Side-chain preferences of an antibody Fv against a FixJ family response regulator

The binder covers a surface of helices and adjoining loops on a FixJ family two-component response regulator from Paraburkholderia. It is an antibody Fv, made of the variable domains of a heavy chain (HC) and a light chain (LC). All structures here are computed models, and all binding outcomes are predicted from them rather than measured.

Target sequence: MNKQSLASDLMSSRSPSQRQPRASVSGIVWIVDDDESSRLALESLVQSLGYSTETYSLPSDYLAARASHLRTENGVLLSDVRMPGMSGLELLDRLVALGAAPPTIFVSAFPSDALRAQVQSSTAITLLDKPVDAALLKRALGNVGI

Starting binder: VH: QVQLQESGPGLVKPSETLSLTCTVSGFSVSGSSWHWVRQAPGKGLEWLGVILTSGKTNYNTPFTSRLTISVDTSKNQFSLKLSSVTAADTAVYYCARLNFTGFAHWGQGTLVTVSS VL: EIVLTQSPDFQSVTPKEKVTITCRASQSVYIMLHWYQQKPDQSPKLLIKHASTRMSGIPSRFSGSGSGTDFTLTINSLEAEDAATYYCQQSAAPPFTFGQGTKLEIK

The predicted pose of the binder on its target:
């Protein structure tokens, strides 16, 4: 192992079991976004709305957690669409195939008309543009009722 | 706005294959997931399956061995084949597309009768 | 498979009365429960998505409520054109399923 690929030690950064201690509202928001600054911004925004969060930099890690009986029934997936390796749409397709898809909200910077149409035809609840408007996100999460 | 129209034979003999096509207008067939739903005369709605944008499919359990959903991008169509049909497969068949989890777009429906 | 059970199966109703149709899911579908109207020889028409979001062009006399397992479609001040069969449908998990339908007739 090289490494300095202390990237494998940085798997502890994947330790998505980073539970958010400020759960003042029932339900959890799972955040999947490969970009660290975007992921942190989304987490801060969601927490400011009073929700618990768990974050994932890799959609495959979220998929594995859902496949292994993640027990949180009252949660929402908040996912970026364009991610290397596995897009958010591919992630959702796999979750649906497993019968493990939670209510899902996508976020994207400058989504094309084609991307909007793909998301619209999926089982996602909605697509929000980045940077995410706090009022729109609050409304979308409140409508889910977690 | 997306428009969907079913086409195909209205009469199919028992044990043969029911084959239907949905023509998509106003939208690229390759940019979306597509569904088939049916309704036997006087009965409720039954979801048959979906073809996803990835090309993967998910079929309702009773149909997993008989149903094929596919896409033809050159004709902007998707299709349904249901093999080994019986009288129980007599129904109105609808193609449909989701709009954020609800089916907002339906074809007009086509009746397929399975009879000798 | 998630079973949706509607009640009642049938109701004959006088115009301007309030109608309530229920849909109960065998397990939680969150808010991923949708309501359709179907008139004879027509395709289903999506009335309400996500339990309570009325689709564009649907009259305000239609409303939906609920989350989880128990859902209600309400028609306030029924009109003659509302005679139809109503279906609930879930999209939380494949196979996607419909309720058995509720037929409304006008007296």
């Amino acid at each position: 192992m090289n490494k300095q690929s202390l990237a494998s030690d940085l798997m502890s950064s994947r330790s998505p079991s980073q539970r958010q201690p400020r759960a003042s509202v029932s339900g959890i928001v799972w955040i999947v976004d490969d970009d660290e600054s975007s992921r942190l911004a989304l987490e801060s925004l969601v927490q400011s709305l009073g929700y618990s969060t768990e974050t994932y930099s890799l959609p495959s890690d979220y998929l594995a957690a859902r496949a292994s009986h993640l027990r949180t029934e009252n949660g929402v997936l908040l996912s970026d669409v364009r991610m290397p390796g596995m897009s958010g749409l591919e992630l959702l397709d796999r979750l649906v195939a497993l019968g493990a898809a939670p209510p899902t909200i996508f976020v994207s910077a400058f989504p094309s008309d084609a991307l909007r149409a793909q998301v619209q035809s999926s089982t996602a609840i909605t697509l929000l543009d980045k940077p995410v408007d706090a009022a729109l996100l609050k409304r979308a999460l409140g409508n889910v009722g977690i | 706005q997306v428009q969907l129209q079913e086409s195909g034979p209205g009469l199919v003999k028992p044990s043969e294959t029911l084959s239907l096509t949905c023509t998509v207008s106003g939208f690229s067939v390759s940019g979306s997931s597509w569904h088939w739903v049916r309704q036997a005369p006087g009965k409720g709605l039954e979801w048959l399956g979906v073809i996803l944008t990835s090309g993967k499919t998910n079929y309702n359990t009773p149909f997993t061995s008989r149903l094929t959903i596919s896409v033809d991008t050159s004709k902007n169509q998707f299709s349904l084949k249901l093999s080994s049909v019986t009288a129980a497969d007599t129904a109105v068949y609808y193609c449909a597309r989701l709009n954020f989890t609800g089916f907002a777009h339906w074809g007009q429906g086509t009746l397929v009768t399975v009879s000798s | 498979e998630i079973v949706l059970t509607q009640s009642p199966d049938f109701q004959s109703v006088t115009p301007k009365e309030k109608v309530t149709i229920t849909c109960r899911a065998s397990q939680s579908v969150y808010i991923m429960l949708h309501w359709y109207q179907q008139k004879p020889d027509q395709s289903p028409k999506l009335l309400i998505k996500h339990a309570s979001t009325r689709m564009s062009g649907i009259p305000s006399r239609f409303s939906g409520s609920g989350s989880g397992t128990d859902f209600t479609l309400t028609i306030n001040s029924l009109e003659a054109e509302d005679a139809a069969t109503y279906y609930c449908q879930q999209s939380a998990a494949p196979p996607f399923t419909f309720g058995q339908g509720t037929k409304l007739e006008i007296k």

Numbering is sequential along each chain. Binder residues carry HC or LC, and unprefixed residues belong to the target. Each variant is compared with the reference, the best design so far, which is initially the starting binder.

The first variant makes the edit HC G31D in CDR-H1, where glycine only grazes A117, Q118 and S121. In a word, predicted binding is better, and by a wide margin. The aspartate rests against A114 and forms a backbone hydrogen bond with Q118, while HC R97 gains a hydrogen bond to Q120. A residue less flexible than glycine may steady the loop against this helix. The edit is carried forward.

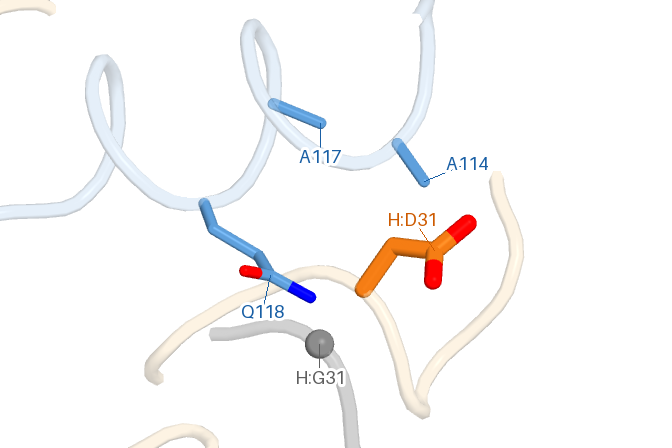
HC G31D, with the old residue in gray, the new one in orange, and target residues A114, A117 and Q118 in blue. Only one of the repeated predictions is pictured each time, with dashes for its possible hydrogen bonds; a bond that most other predictions lack is treated as absent in the text.

HC L98T replaces a CDR-H3 leucine that lies against S121. With it in place, the binder is predicted to fall far short of the reference. The threonine cannot be placed reliably, so contacts offer no explanation, though a shorter, polar side chain may fill the space poorly.

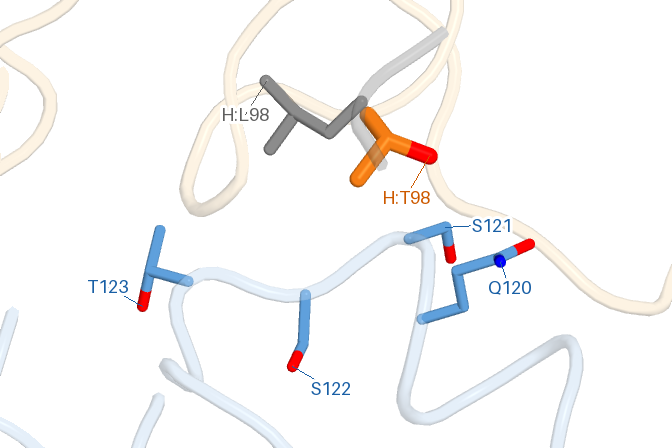
HC L98T, overlaid on the reference pose, near Q120, S121, S122 and T123.

HC F100W enlarges a CDR-H3 ring that touches V119, Q120, I125, T126 and L127, on a residue whose backbone bonds to that of Q120. Versus the reference, this variant is expected to bind far worse. Its pose is uncertain, but the indole may simply be too bulky for the site.

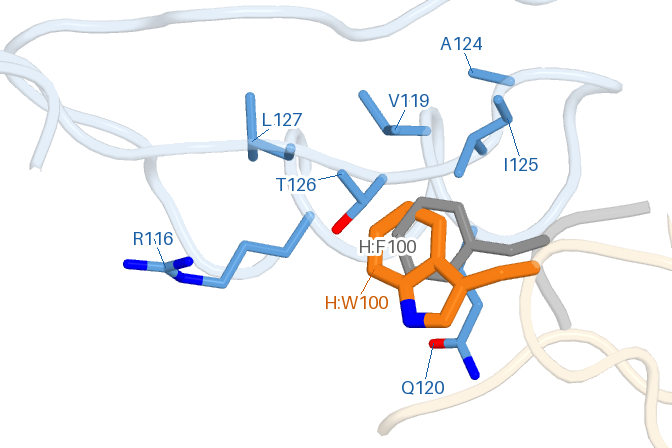
HC F100W among V119, Q120, I125, T126 and L127.

LC I31W alters a CDR-L1 isoleucine in contact with I125 and V144. The edit sharply lowers predicted affinity. No dependable pose emerges, so crowding of this hydrophobic patch is only a plausible cause.

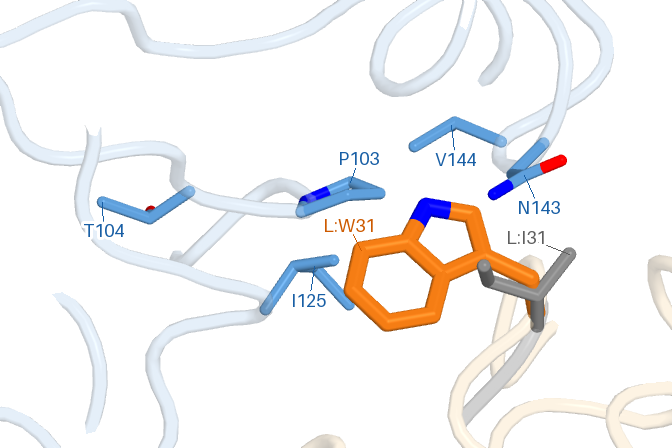
LC I31W, overlaid on the reference pose, near P103, I125, N143 and V144.

The next variant pairs HC S33H in CDR-H1 with LC P94Y in CDR-L3. The serine has a backbone hydrogen bond to S121, and the proline touches V96. Together the edits shift predicted binding favorably. The histidine keeps that bond and packs against S121 and S122, while the tyrosine covers V96 and A97 and forms a backbone hydrogen bond with V96. Elsewhere, LC S28 and LC Y30 gain hydrogen bonds to R71 and R66 respectively, and HC R97 and HC N99 lose theirs to Q120. Broader packing probably helps, but neither edit can be credited alone. Both enter the reference.

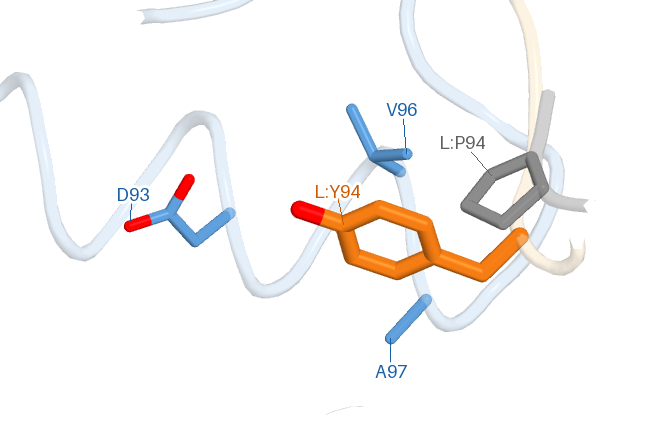
LC P94Y beside D93, V96 and A97.

LC I31V shortens the CDR-L1 isoleucine, which now touches V144. The prediction, in a word, is worse. Valine reaches P103 and V144, but HC H33 loses its packing with S122 and HC R97 its packing with S121. Taken with the tryptophan result, this suggests a site closely matched to isoleucine, which stays.

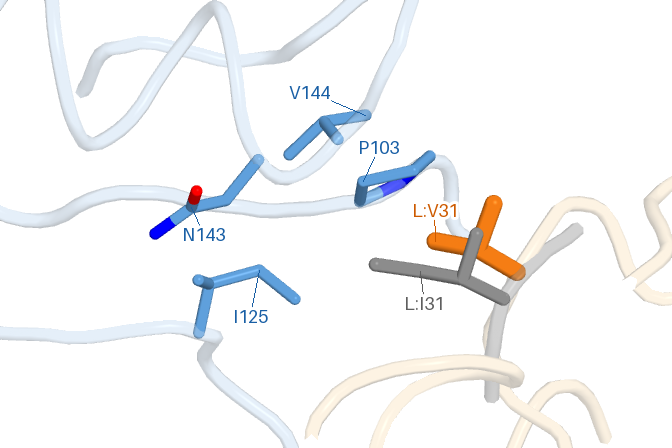
LC I31V beside P103, I125, N143 and V144.

HC T101G removes a CDR-H3 side chain that rests on T123. With glycine in place, the binder outperforms the reference in predicted binding. The glycine forms a backbone hydrogen bond with S122, perhaps because the main chain can approach more closely without a side chain. HC N58 gains a hydrogen bond to D93 and HC R97 recovers its bond to Q120, although HC S32 loses one to S121. The edit is kept.

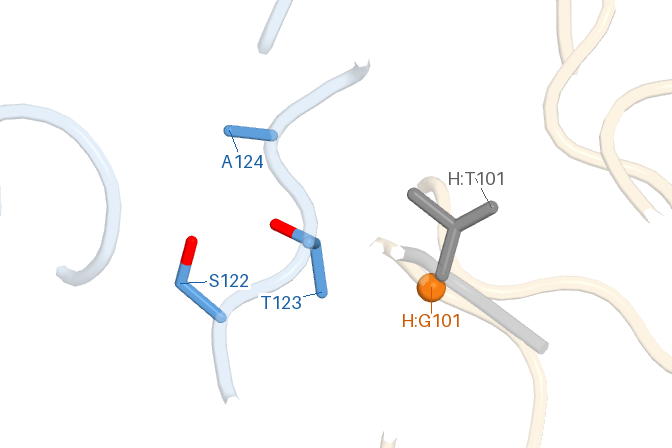
HC T101G beside S122, T123 and A124.

LC Y30F takes the hydroxyl from a CDR-L1 tyrosine that hydrogen-bonds to R66 and lies against P102 and P103. Versus the reference, the variant is predicted to bind about equally well. Phenylalanine retains only the P103 contact, which suggests that the bond to R66 adds little. The reference is unchanged.

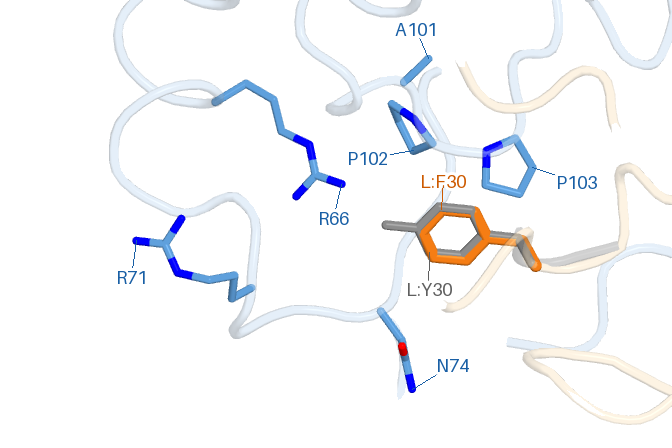
LC Y30F near R66, P102 and P103.

HC G101I and LC I31Y together replace the glycine bonded to S122 and the isoleucine touching I125 and V144. The pair greatly lowers modelled affinity. HC I101 meets T123 but lacks the backbone bond, and LC Y31 keeps only V144. Added bulk could be unwelcome at either site, and this variant cannot separate the two.

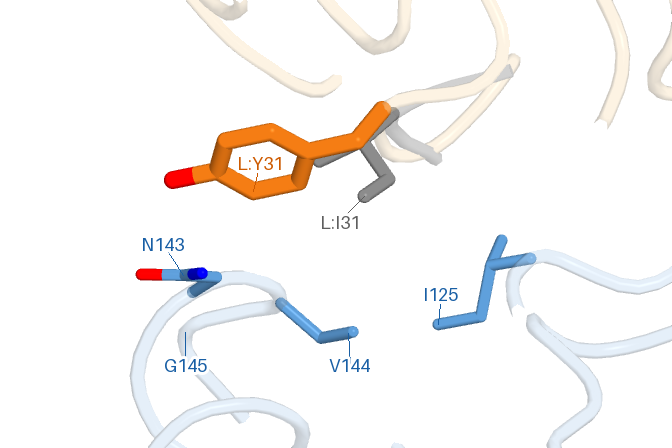
LC I31Y beside I125, N143 and V144.

HC F27L changes a CDR-H1 phenylalanine that touches A117. Placed in the reference, it leaves predicted binding about where it was. Leucine makes the same contact, so a ring seems unnecessary against this small alanine. The edit is not adopted.

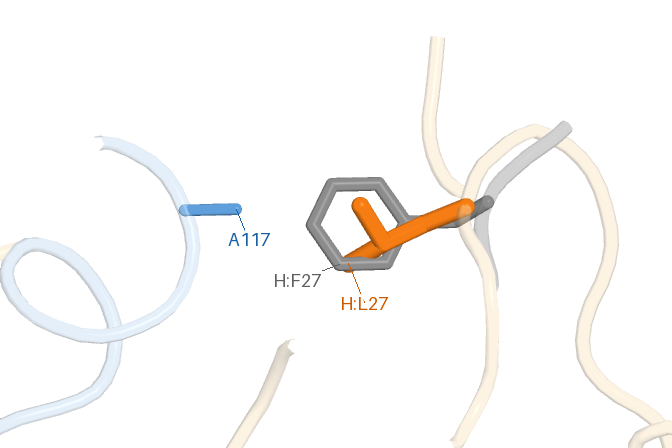
HC F27L beside A117.

Another variant combines HC K56S, at a CDR-H2 lysine salt-bridged to D93, with LC Y30N, at the tyrosine contacting R66, P102 and P103. In a word, the predicted effect is neutral. The serine has no lasting target contact, and the asparagine touches only P103. The salt bridge may be worth little because water competes for both charges. Neither edit is kept.

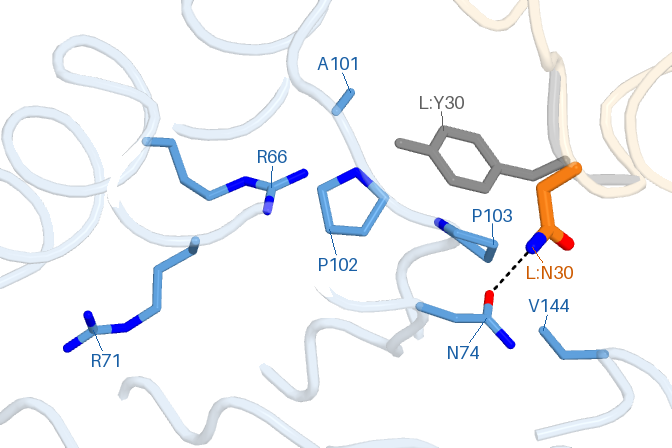
LC Y30N near R66, P102 and P103.

LC Y30M puts a flexible side chain in place of the same tyrosine beside R66, P102 and P103. With this edit, the binder is expected to roughly match the reference. Methionine touches N74 and P103, and contact with I125 passes from LC I31 to LC M32. These small exchanges appear to balance, and the tyrosine stays.

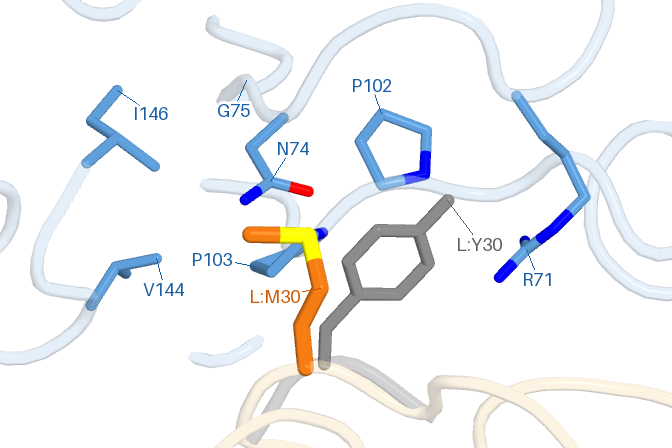
LC Y30M near N74, P102 and P103.

HC F100Y adds a hydroxyl to the ring now set among V119, Q120, A124, I125 and T126. Computed binding is about as good as that of the reference, which stands. Tyrosine preserves all of this packing and the backbone bond to Q120. The site apparently has room for a hydroxyl, though not for the wider ring system of tryptophan.

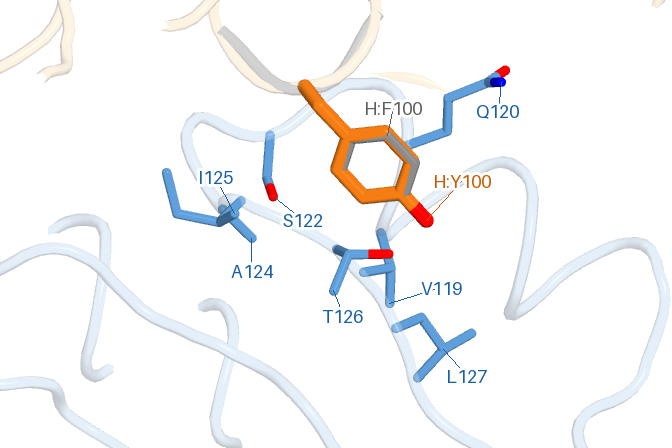
HC F100Y among V119, Q120, A124, I125 and T126.

LC Y30F is next combined with LC Y94W. LC Y30 contacts R66, P102 and P103, while LC Y94 hydrogen-bonds to D93 and the V96 backbone and covers V96 and A97. The pair keeps predicted affinity essentially unchanged. Phenylalanine holds both prolines without the R66 bond, and tryptophan reproduces the contacts of LC Y94, plausibly because it too is an aromatic hydrogen-bond donor. Neither edit is carried forward.

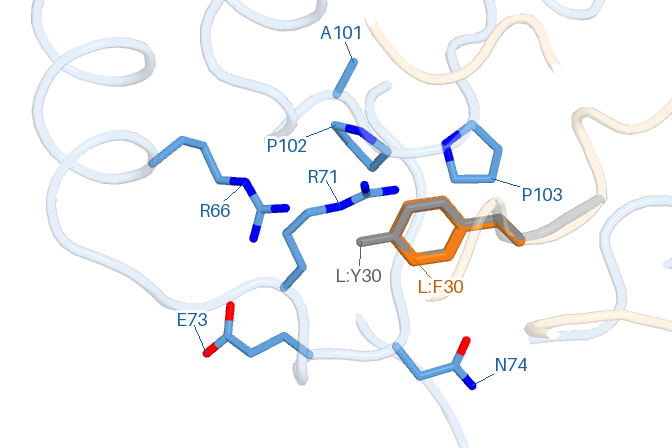
LC Y30F, in the paired variant, near R66, P102 and P103.

HC D31G restores glycine where aspartate touches A114 and bonds to the Q118 backbone. Placed in the reference, it shifts predicted binding unfavorably. Glycine merely brushes A117 and Q118. HC S32 regains its bond to S121, but HC K56 and HC N58 lose their links to D93, and HC R97 its bond to Q120. The aspartate, which is retained, may therefore help seat the heavy chain beyond its own loop.

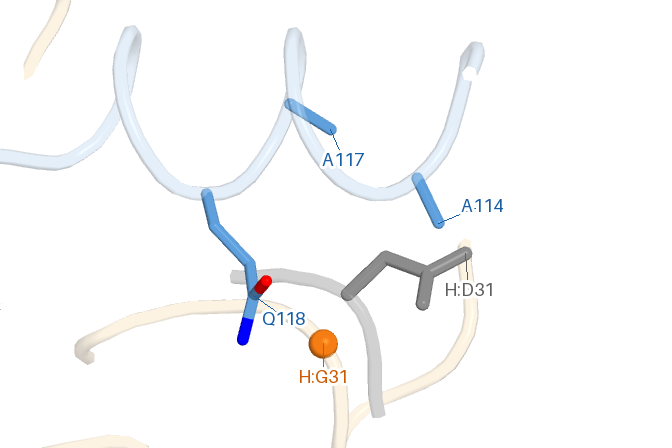
HC D31G beside A114, A117 and Q118.

LC Y30S substitutes a small polar residue for the tyrosine that meets R66, P102 and P103. The predicted effect is best summed up as neutral. Serine still touches P103, as does every residue tried here, so that contact may be all the position needs. The reference remains as it was.

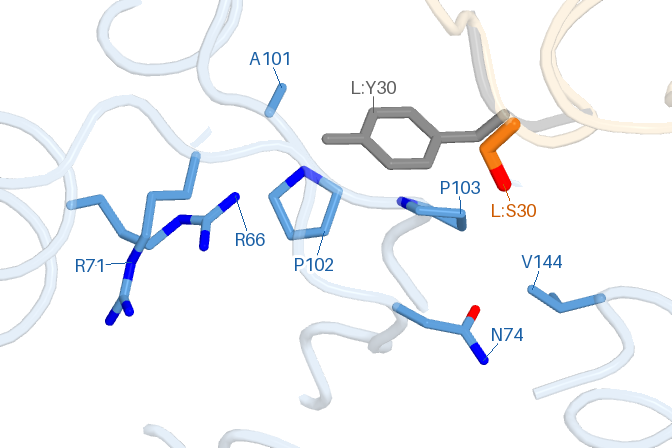
LC Y30S near R66, P102 and P103.

LC H50F in CDR-L2 comes with LC A93N in CDR-L3. The histidine lies against I125, and the alanine skims V96 and G99. With both edits in place, the binder is predicted to underperform the reference by a wide margin. Neither new residue holds a steady contact, the pose shifts, and LC I31 loses I125. Either larger side chain might displace the light chain, but their effects are not isolated.

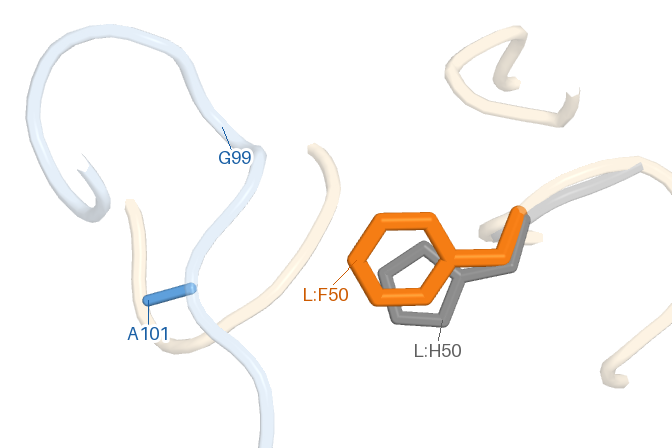
LC H50F, with the reference overlaid on the new pose and target residues G99 and A101 shown.

The best design overall carries HC G31D, HC S33H, HC T101G and LC P94Y. It is predicted to bind far better than the starting binder, and its interface is modelled with confidence.

Final binder: VH: QVQLQESGPGLVKPSETLSLTCTVSGFSVSDSHWHWVRQAPGKGLEWLGVILTSGKTNYNTPFTSRLTISVDTSKNQFSLKLSSVTAADTAVYYCARLNFGGFAHWGQGTLVTVSS VL: EIVLTQSPDFQSVTPKEKVTITCRASQSVYIMLHWYQQKPDQSPKLLIKHASTRMSGIPSRFSGSGSGTDFTLTINSLEAEDAATYYCQQSAAYPFTFGQGTKLEIK

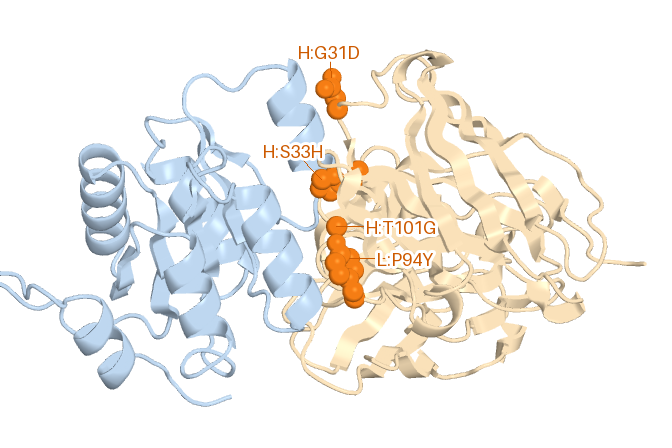
The final complex, with the target in pale blue, the binder in pale orange and side chains that differ from the start as orange spheres.

The predictions favor a heavy chain that follows the target closely from A114 to T126, combining backbone hydrogen bonds with well-sized side chains. This means aspartate rather than glycine at HC 31, leucine at HC 98, phenylalanine or tyrosine at HC 100, and glycine at HC 101. On the light chain they favor isoleucine at LC 31, against I125 and V144, and tyrosine or tryptophan at LC 94, against D93, V96 and A97. The gain involving LC 94 is seen only together with histidine at HC 33.

LC 30 accepts varied side chains, HC 27 accepts leucine, and the HC K56 salt bridge appears dispensable in the one paired variant that removes it. The models argue against threonine at HC 98, tryptophan at HC 100, and valine or tryptophan at LC 31. They also disfavor HC G101I with LC I31Y, and LC H50F with LC A93N, each tested only as a pair.